# Designing a nanobody against a lysine-rich helical surface

How does a binder grip a surface crowded with lysines? Each carries a positive charge on a flexible hydrocarbon stem, so a partner must reckon with both charge and nonpolar surface. Our target, bacterial 6-carboxy-5,6,7,8-tetrahydropterin synthase, poses this problem at a largely helical site bordered by hydrophobic loop residues. Every structure and binding outcome here is predicted rather than measured.

Target sequence: MILVRKYSFQAARKLTKIAPDHICANLHGHTFHITIRIEGPINKKNDFVMDFYDIDKIFNKSVFNLLDHKYLNDIKGLESPTTENLAKWIWNKLVKKLPILKEVNVFENDVYGCVYKGD

Starting nanobody: EVQLVESGGGLVQPGGSLRLSCTTSTSVSSLLAVGWYRQAPGKQRELVASINFIGLPYYADSMKGRFTISRDNARNTVFLEMNNLTTEDTAVYYCNADLSSSSGTLNEYWGQGTQVTVSS

Co-folded model of the target and the binder:
Amino acid sequence: MILVRKYSFQAARKLTKIAPDHICANLHGHTFHITIRIEGPINKKNDFVMDFYDIDKIFNKSVFNLLDHKYLNDIKGLESPTTENLAKWIWNKLVKKLPILKEVNVFENDVYGCVYKGD
Amino acid sequence: EVQLVESGGGLVQPGGSLRLSCTTSTSVSSLLAVGWYRQAPGKQRELVASINFIGLPYYADSMKGRFTISRDNARNTVFLEMNNLTTEDTAVYYCNADLSSSSGTLNEYWGQGTQVTVSS
């Protein structure tokens, strides 16, 4: 069974490894849309794969509270805050606390996104 | 402030077993995760295993099948059972815990480490 949980947060960033006249080299704000997928058997005790309250506790304390209304470039590991690096950073913050994590999606709008499944 | 105290390290022959313990100064169930890292001489510290606040274990791929993590909430203790040890498992093993602060910072806490030596 696959559970899907969506989150969003707002943060500012600038991309530091691109041409200085590129629009993303300037400070800009985004709403970042995060989807996580977890996969496991239904637990016979409570008929859940995992309680969404427990999933939200892990995500909020490990990711949301660190990123929301922040300047991403000041966060350790996000000095170059591309969508790809953000997806990896989120995965690394979650995987040891959420061992059934299978996928992290990061979308900056309805059109562009990144899907990371671990390496 | 969370204090972590490791024990159970020592010298063991190849193929042997050890059980490491990490005692925490706060309730284990109030920590997001408690786990074990190791560092061999000249190498970077690497995750071995962790267990989260609801009792779900995580294992690094290289550790699956040989190592088992568990917890005893009554004793505020996390255990690492290590079986079929090889000389490549020789390292200092560190307990690690994650706790989110009310300020939105994720705090990590580390123990002093315990030496595991696998040698014939």
């Amino acid at each position: 069974m696959i559970l899907v949980r969506k989150y969003s947060f707002q943060a500012a960033r600038k991309l530091t490894k691109i041409a200085p006249d590129h629009i993303c080299a300037n400070l800009h704000g985004h709403t970042f849309h995060i989807t996580i997928r977890i996969e496991g058997p239904i637990n016979k005790k409570n008929d859940f794969v995992m309680d969404f309250y427990d999933i939200d506790k892990i995500f909020n304390k490990s990711v949301f509270n660190l990123l929301d209304h922040k300047y991403l470039n000041d966060i350790k590991g996000l000095e170059s805050p591309t969508t790809e690096n953000l997806a990896k950073w989120i995965w690394n913050k979650l995987v040891k606390k959420l061992p059934i994590l299978k996928e992290v999606n990061v979308f900056e709008n309805d059109v562009y996104g990144c899907v990371y499944k671990g390496d | 402030e969370v204090q972590l105290v490791e024990s159970g390290g020592g010298l063991v022959q190849p193929g042997g077993s050890l059980r490491l313990s990490c005692t925490t100064s706060t309730s284990v169930s109030s920590l997001l995760a408690v786990g074990w890292y190791r560092q061999a001489p000249g190498k970077q510290r690497e995750l071995v295993a962790s267990i989260n606040f609801i009792g779900l274990p995580y294992y690094a791929d290289s550790m699956k099948g040989r190592f088992t993590i568990s917890r005893d909430n009554a004793r505020n203790t996390v255990f690492l059972e290590m079986n079929n040890l090889t000389t490549e498992d020789t390292a200092v093993y560190y307990c690690n815990a994650d706790l989110s602060s009310s300020s939105g910072t994720l705090n990590e806490y580390w123990g002093q480490g315990t030496q595991v030596t696998v040698s014939s």

Numbering runs sequentially along each chain and follows no antibody scheme.

## 1. Asn52Thr + Leu106Ala

Is this variant predicted to bind worse than the starting design?

Result: Yes, far worse. In the starting binder, Asn52 in CDR2 lies against target Lys97 and hydrogen-bonds to its backbone, while Leu106 in CDR3 touches target Leu66. The variant cannot be placed reliably on the target, and we cannot divide the blame between its substitutions.

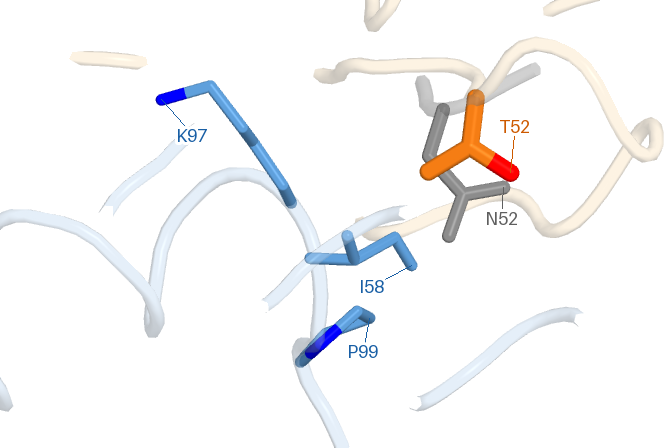
Asn52Thr is shown with the old side chain gray, the new one orange, and target Ile58, Lys97 and Pro99 blue. In every panel, a dashed line is a polar contact in that particular model; the description keeps to bonds found in a majority of the models.

## 2. Leu56Met

For predicted binding, is Leu56Met an improvement or a regression?

Result: An improvement, and it is carried forward. Leucine at this CDR2 position meets only target Pro99, whereas methionine also reaches target Met50 and Ile100. Its longer, more flexible chain probably fits this hydrophobic patch more fully.

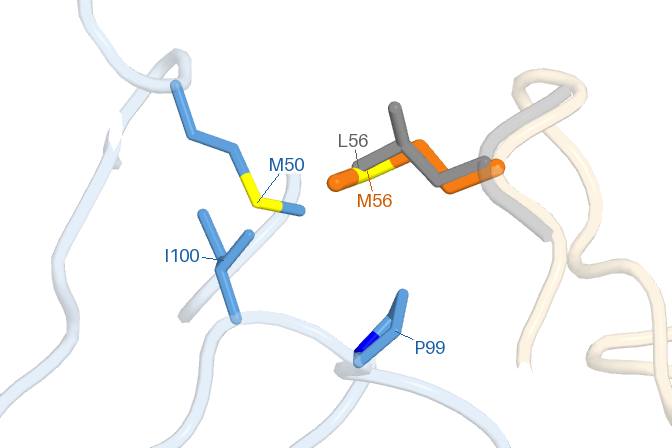
Leu56Met is shown with target Met50, Pro99 and Ile100.

## 3. Asn96Lys

Is modelled binding better after Asn96Lys, or not?

Result: It is far worse than in the best design so far. The binder's Asn96, in CDR3, hydrogen-bonds to the target's Lys96. After the substitution, no dependable binding arrangement emerges. A likely reason is that a hydrogen-bond partner has become a bulkier, repelling positive charge.

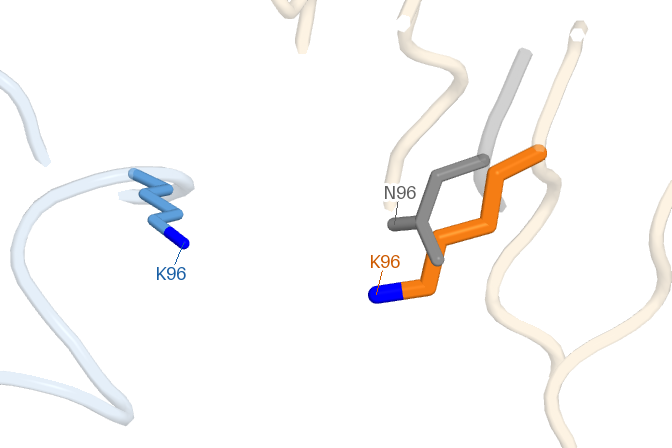
Asn96Lys is shown with target Lys96.

## 4. Ser100Asn

How should Ser100Asn compare with the best design so far?

Result: It probably matches it, and serine stays. Both small polar side chains rest against target Lys61 from CDR3, so the amide appears to add little.

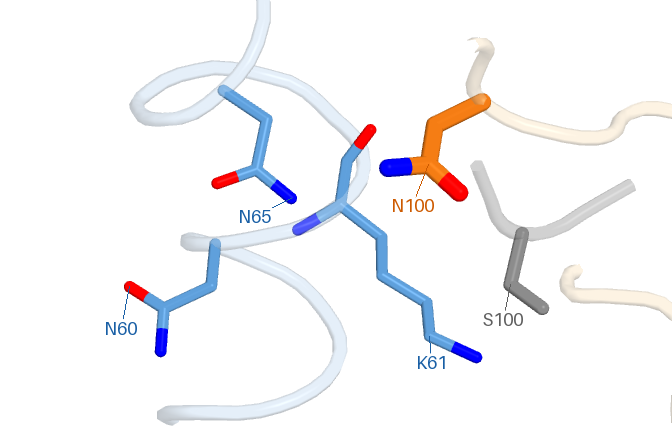
Ser100Asn is shown with target Asn60, Lys61 and Asn65.

## 5. Ser101Val

Is the Ser101Val variant expected to bind worse?

Result: No, the two are comparable, and serine is retained. Ser101 in CDR3 only grazes target Asn65, and valine finds no consistent partner. Added hydrophobic surface presumably earns nothing without something to cover.

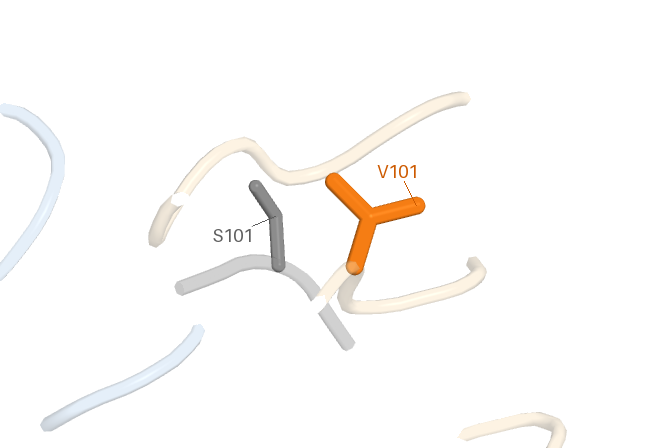
Ser101Val is shown with no target residue close enough to draw.

## 6. Leu32Phe

Does Leu32Phe advance predicted binding or set it back?

Result: It sets it back. Leu32 in CDR1 sits against target Lys61 and Lys97, whose stems offer nonpolar surface. With phenylalanine, the binder's placement becomes uncertain. The rigid ring may be too large for this space.

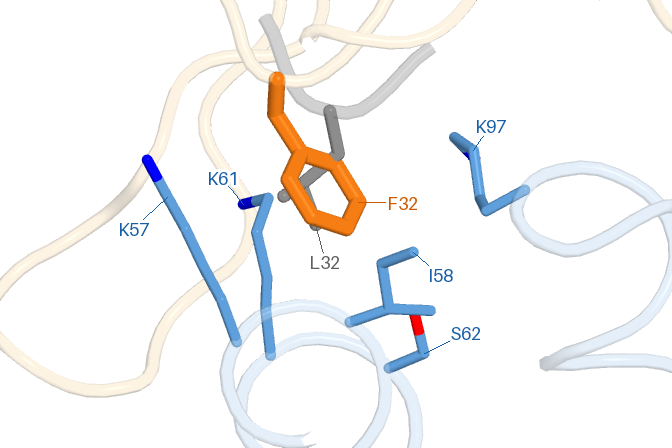
Leu32Phe is shown with target Lys57, Ile58, Lys61, Ser62 and Lys97.

## 7. Tyr58Phe + Gly104Gln

Is computed binding better after these two substitutions?

Result: It is about the same, and neither is kept. Phenylalanine preserves the CDR2 tyrosine's contacts with target Val95, Lys96 and Pro99, suggesting that the hydroxyl is dispensable. In CDR3, Gly104 brushes target Asn65 and Leu66, while glutamine makes no lasting contact.

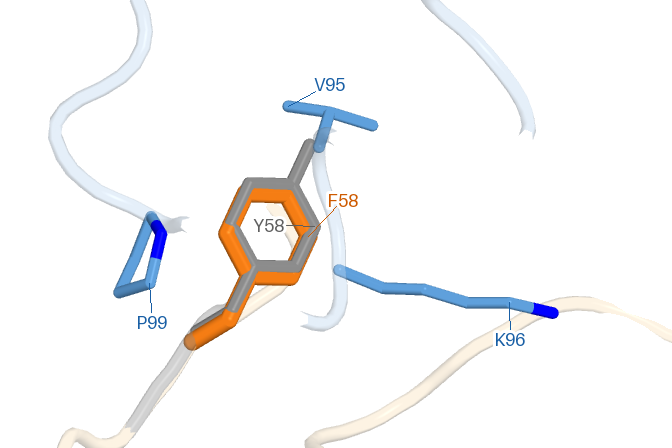
Tyr58Phe is shown with target Val95, Lys96 and Pro99.

## 8. Leu32Val

How should Leu32Val fare against the best design so far?

Result: It probably underperforms. Valine still touches target Lys61 and Lys97, so the contact partners alone do not explain the loss. Since both a larger and a smaller residue do worse, leucine's size and shape may suit this spot.

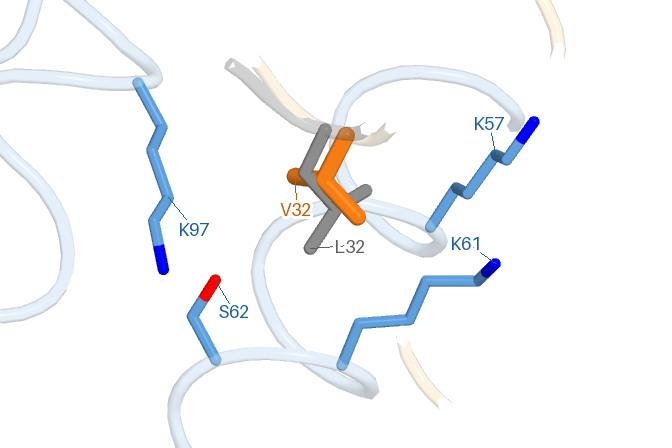
Leu32Val is shown with target Lys57, Lys61, Ser62 and Lys97.

## 9. Asp98Glu

Is the Asp98Glu variant predicted to bind worse?

Result: No, it binds better in the prediction and becomes the best design so far. Asp98 in CDR3 already forms salt bridges with target Lys96 and Lys97 and lies against the latter. Glutamate keeps those bridges and packs against both lysines. Its extra methylene plausibly improves the fit while preserving the charge pairing.

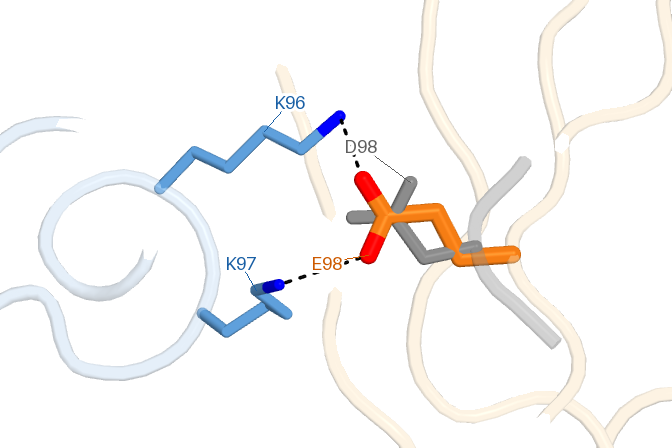
Asp98Glu is shown with target Lys96 and Lys97.

## 10. Pro57Ala

In modelled binding, is Pro57Ala an improvement or a regression?

Result: Neither; it performs on par, and proline stays. Either residue at this CDR2 position only skims target Pro99. The loop apparently tolerates losing proline's backbone constraint.

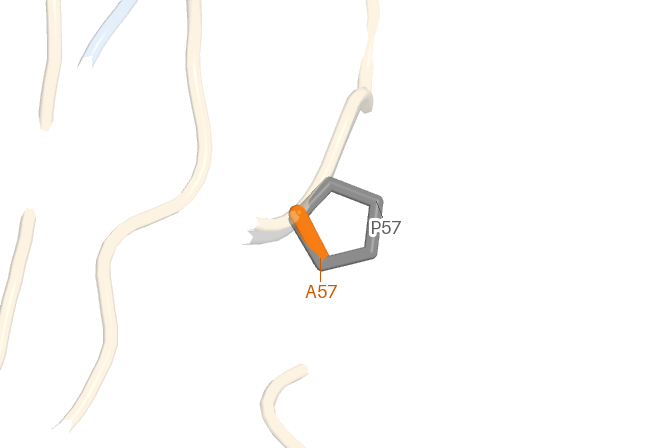
Pro57Ala is shown with no target residue near enough to include.

## 11. Tyr58Ser

Is predicted binding better after Tyr58Ser, or not?

Result: No, it is worse. Serine still meets target Lys96 and Pro99 but loses tyrosine's contact with target Val95. Given that the phenylalanine-containing variant holds its ground, the ring's broad surface is probably what matters.

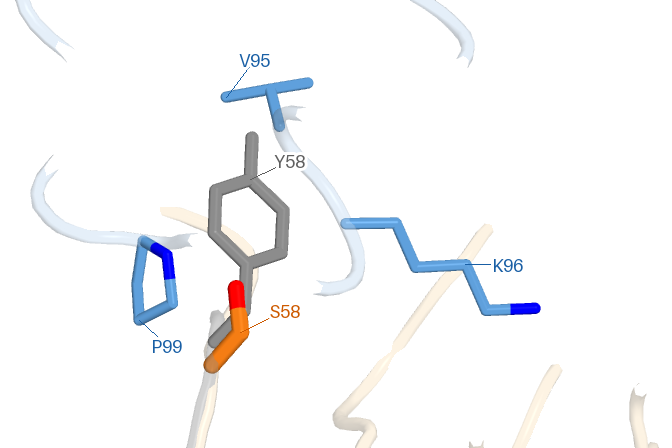
Tyr58Ser is shown with target Val95, Lys96 and Pro99.

## 12. Asn52Leu

How is Asn52Leu expected to affect the binder?

Result: It probably falls far below the best design so far. Leucine resembles asparagine in size, but its side chain cannot hydrogen-bond to the backbone of target Lys97, and no convincing complex is predicted. The amide seems important, which would also fit the earlier loss with the shorter threonine.

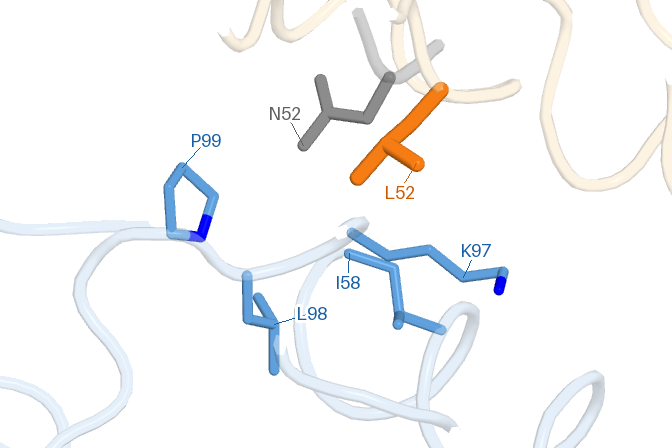
Asn52Leu is shown with target Ile58, Lys97, Leu98 and Pro99.

## 13. Tyr58Gln + Glu98Asp

Is this variant computed to bind worse than the best design so far?

Result: Yes, far worse. Glutamine keeps target Pro99 and hydrogen-bonds to the backbone of target Lys96, but gives up the ring's packing against Val95 and Lys96. Aspartate retains the salt bridges while losing its packing against target Lys96, a contact that binder Leu47 also loses.

New contacts from binder Ile54 to target Met50 and from binder Leu106 to target Lys97 do not compensate. Both substitutions may contribute, since aspartate and removal of the ring each fare worse separately.

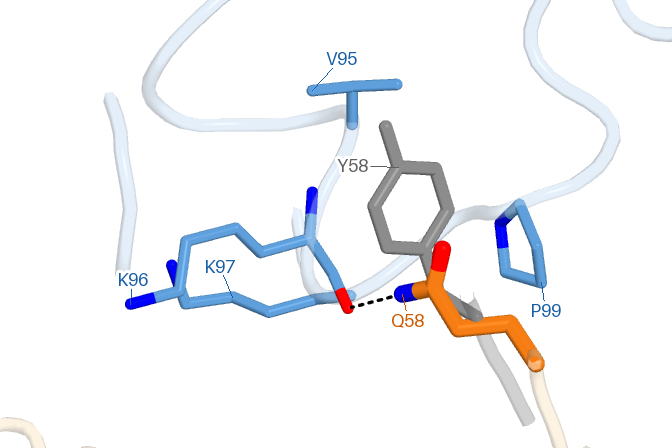
Tyr58Gln is shown with target Val95, Lys96, Lys97 and Pro99.

## 14. Leu106Ile

Is Leu106Ile a gain or a loss for predicted binding?

Result: A loss. Leucine touches target Leu66, whereas isoleucine meets target Lys61 instead, and binder Glu98 stops packing against target Lys97. Branching closer to the backbone may shift how CDR3 sits.

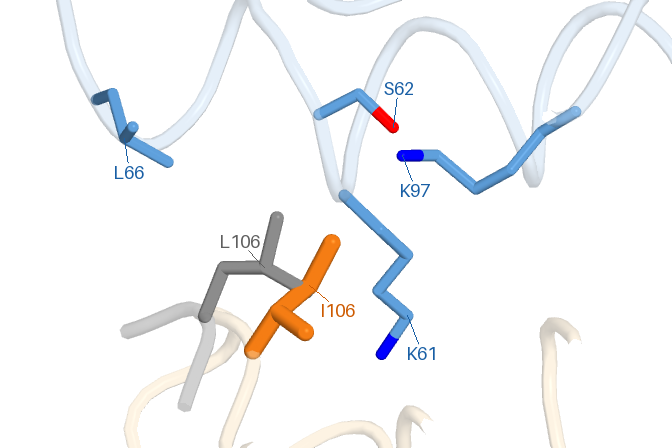
Leu106Ile is shown with target Lys61, Ser62, Leu66 and Lys97.

## 15. Phe53Ile

Does modelled binding get better with Phe53Ile?

Result: No, it gets worse. Phe53 in CDR2 spans target Asp54, Lys57 and Ile58, of which isoleucine keeps only Lys57. Binder Leu32 gains target Ser62, but binder Glu98 loses its packing against target Lys97, and binder Ser100 loses a hydrogen bond to target Lys61. The ring may help seat the whole interface.

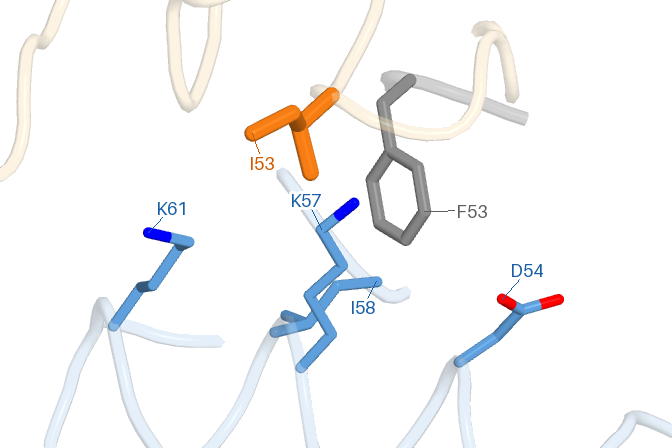
Phe53Ile is shown with target Asp54, Lys57, Ile58 and Lys61.

## 16. Ser50Ala + Ser102Glu

How should this variant compare with the best design so far?

Result: It probably outperforms it, and both substitutions are carried forward. Ser50 in CDR2 starts out hydrogen-bonded to the backbone of target Lys96, but by now simply rests against that residue, as alanine does. Position 102 in CDR3 has no persistent target contact before or after.

The contacts therefore leave the gain unexplained. Extra negative charge near the lysines or a less polar position 50 could help, but neither is tested alone.

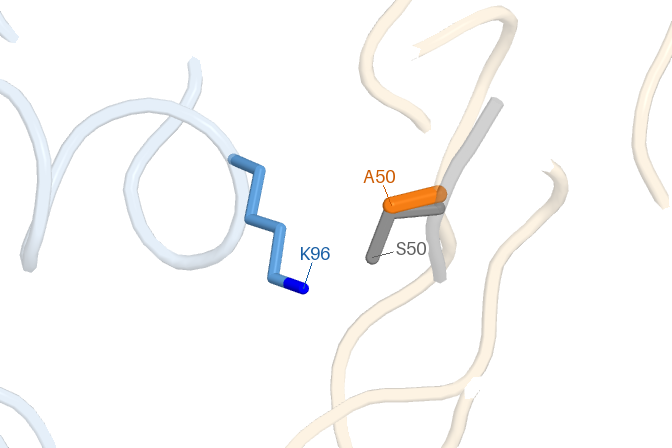
Ser50Ala is shown with target Lys96.

## 17. Leu106Glu

Is the Leu106Glu variant expected to bind worse?

Result: Yes, worse. Leucine now only brushes target Lys61, Ser62, Leu66 and Lys97. Glutamate lies against target Leu66 and forms a salt bridge with target Lys93, while binder Leu32 gains target Ile58. These added contacts do not account for the decline; perhaps stripping water from the carboxylate costs more than the bridge returns.

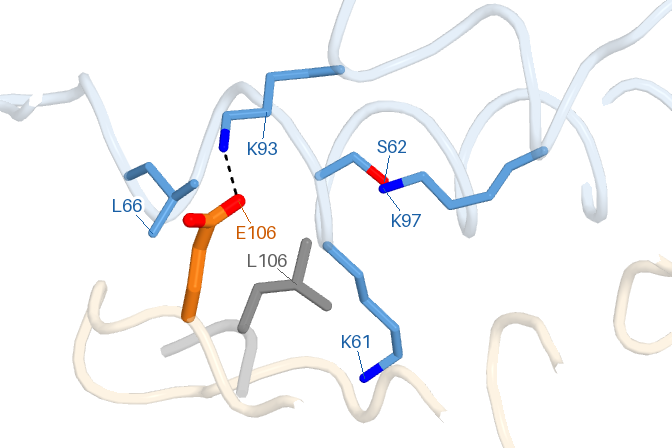
Leu106Glu is shown with target Lys61, Ser62, Leu66, Lys93 and Lys97.

## 18. Ala33Ser

For computed binding, is Ala33Ser an improvement or a regression?

Result: Neither, so alanine stays. Both small residues at this CDR1 position sit against target Lys97, and the hydroxyl brings no evident new interaction.

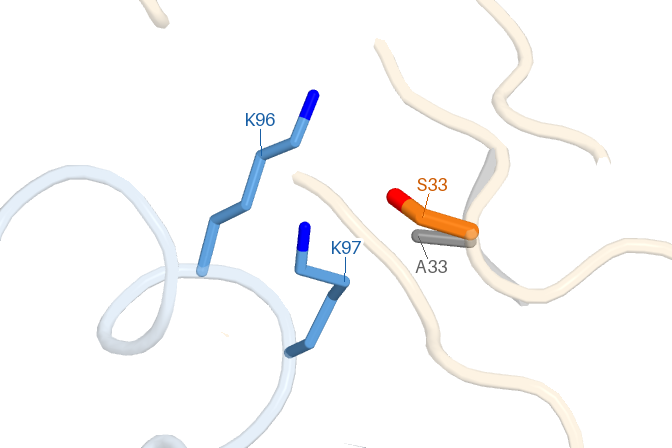
Ala33Ser is shown with target Lys96 and Lys97.

## What does this target want from a binder?

The best design overall carries Ser50Ala + Leu56Met + Asp98Glu + Ser102Glu. It is predicted to bind far better than the start, with moderate confidence in the modelled interface.

Final sequence: EVQLVESGGGLVQPGGSLRLSCTTSTSVSSLLAVGWYRQAPGKQRELVAAINFIGMPYYADSMKGRFTISRDNARNTVFLEMNNLTTEDTAVYYCNAELSSESGTLNEYWGQGTQVTVSS

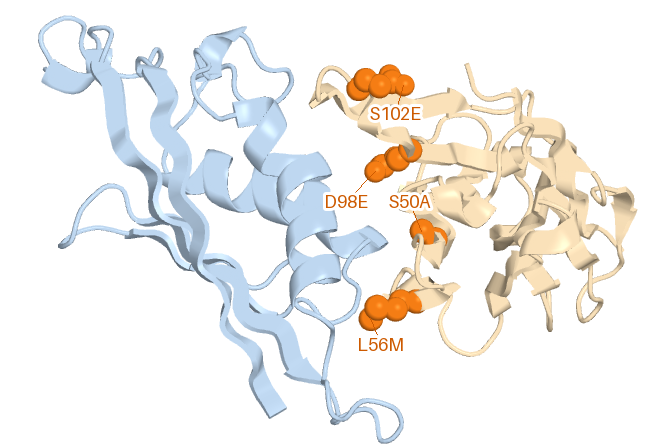
The final complex is shown with the target pale blue, the binder pale orange, and side chains that differ from the start as orange spheres.

The predictions favor a binder that engages target Lys96 and Lys97 through charge, packing and hydrogen bonds together. Binder Glu98 pairs with both lysines and does better than aspartate. Binder Asn52 bonds to the backbone of target Lys97, while binder Asn96 and the unvaried framework Tyr37 bond to target Lys96.

Around that center, they favor well-fitted nonpolar side chains on the binder: methionine at 56 for the hydrophobic loop patch, aromatic rings at 53 and 58, and leucines at 32 and 106. Ala50 and Glu102 are favored as a pair, while binder positions 33, 57, 100 and 101 tolerate the substitutions tried.

The predictions argue against putting lysine at binder position 96, removing the amide at 52, giving up either ring, or reshaping either leucine. Even among so many lysines, an acid needs the appropriate position: glutamate at 106 gains a salt bridge and still weakens predicted binding.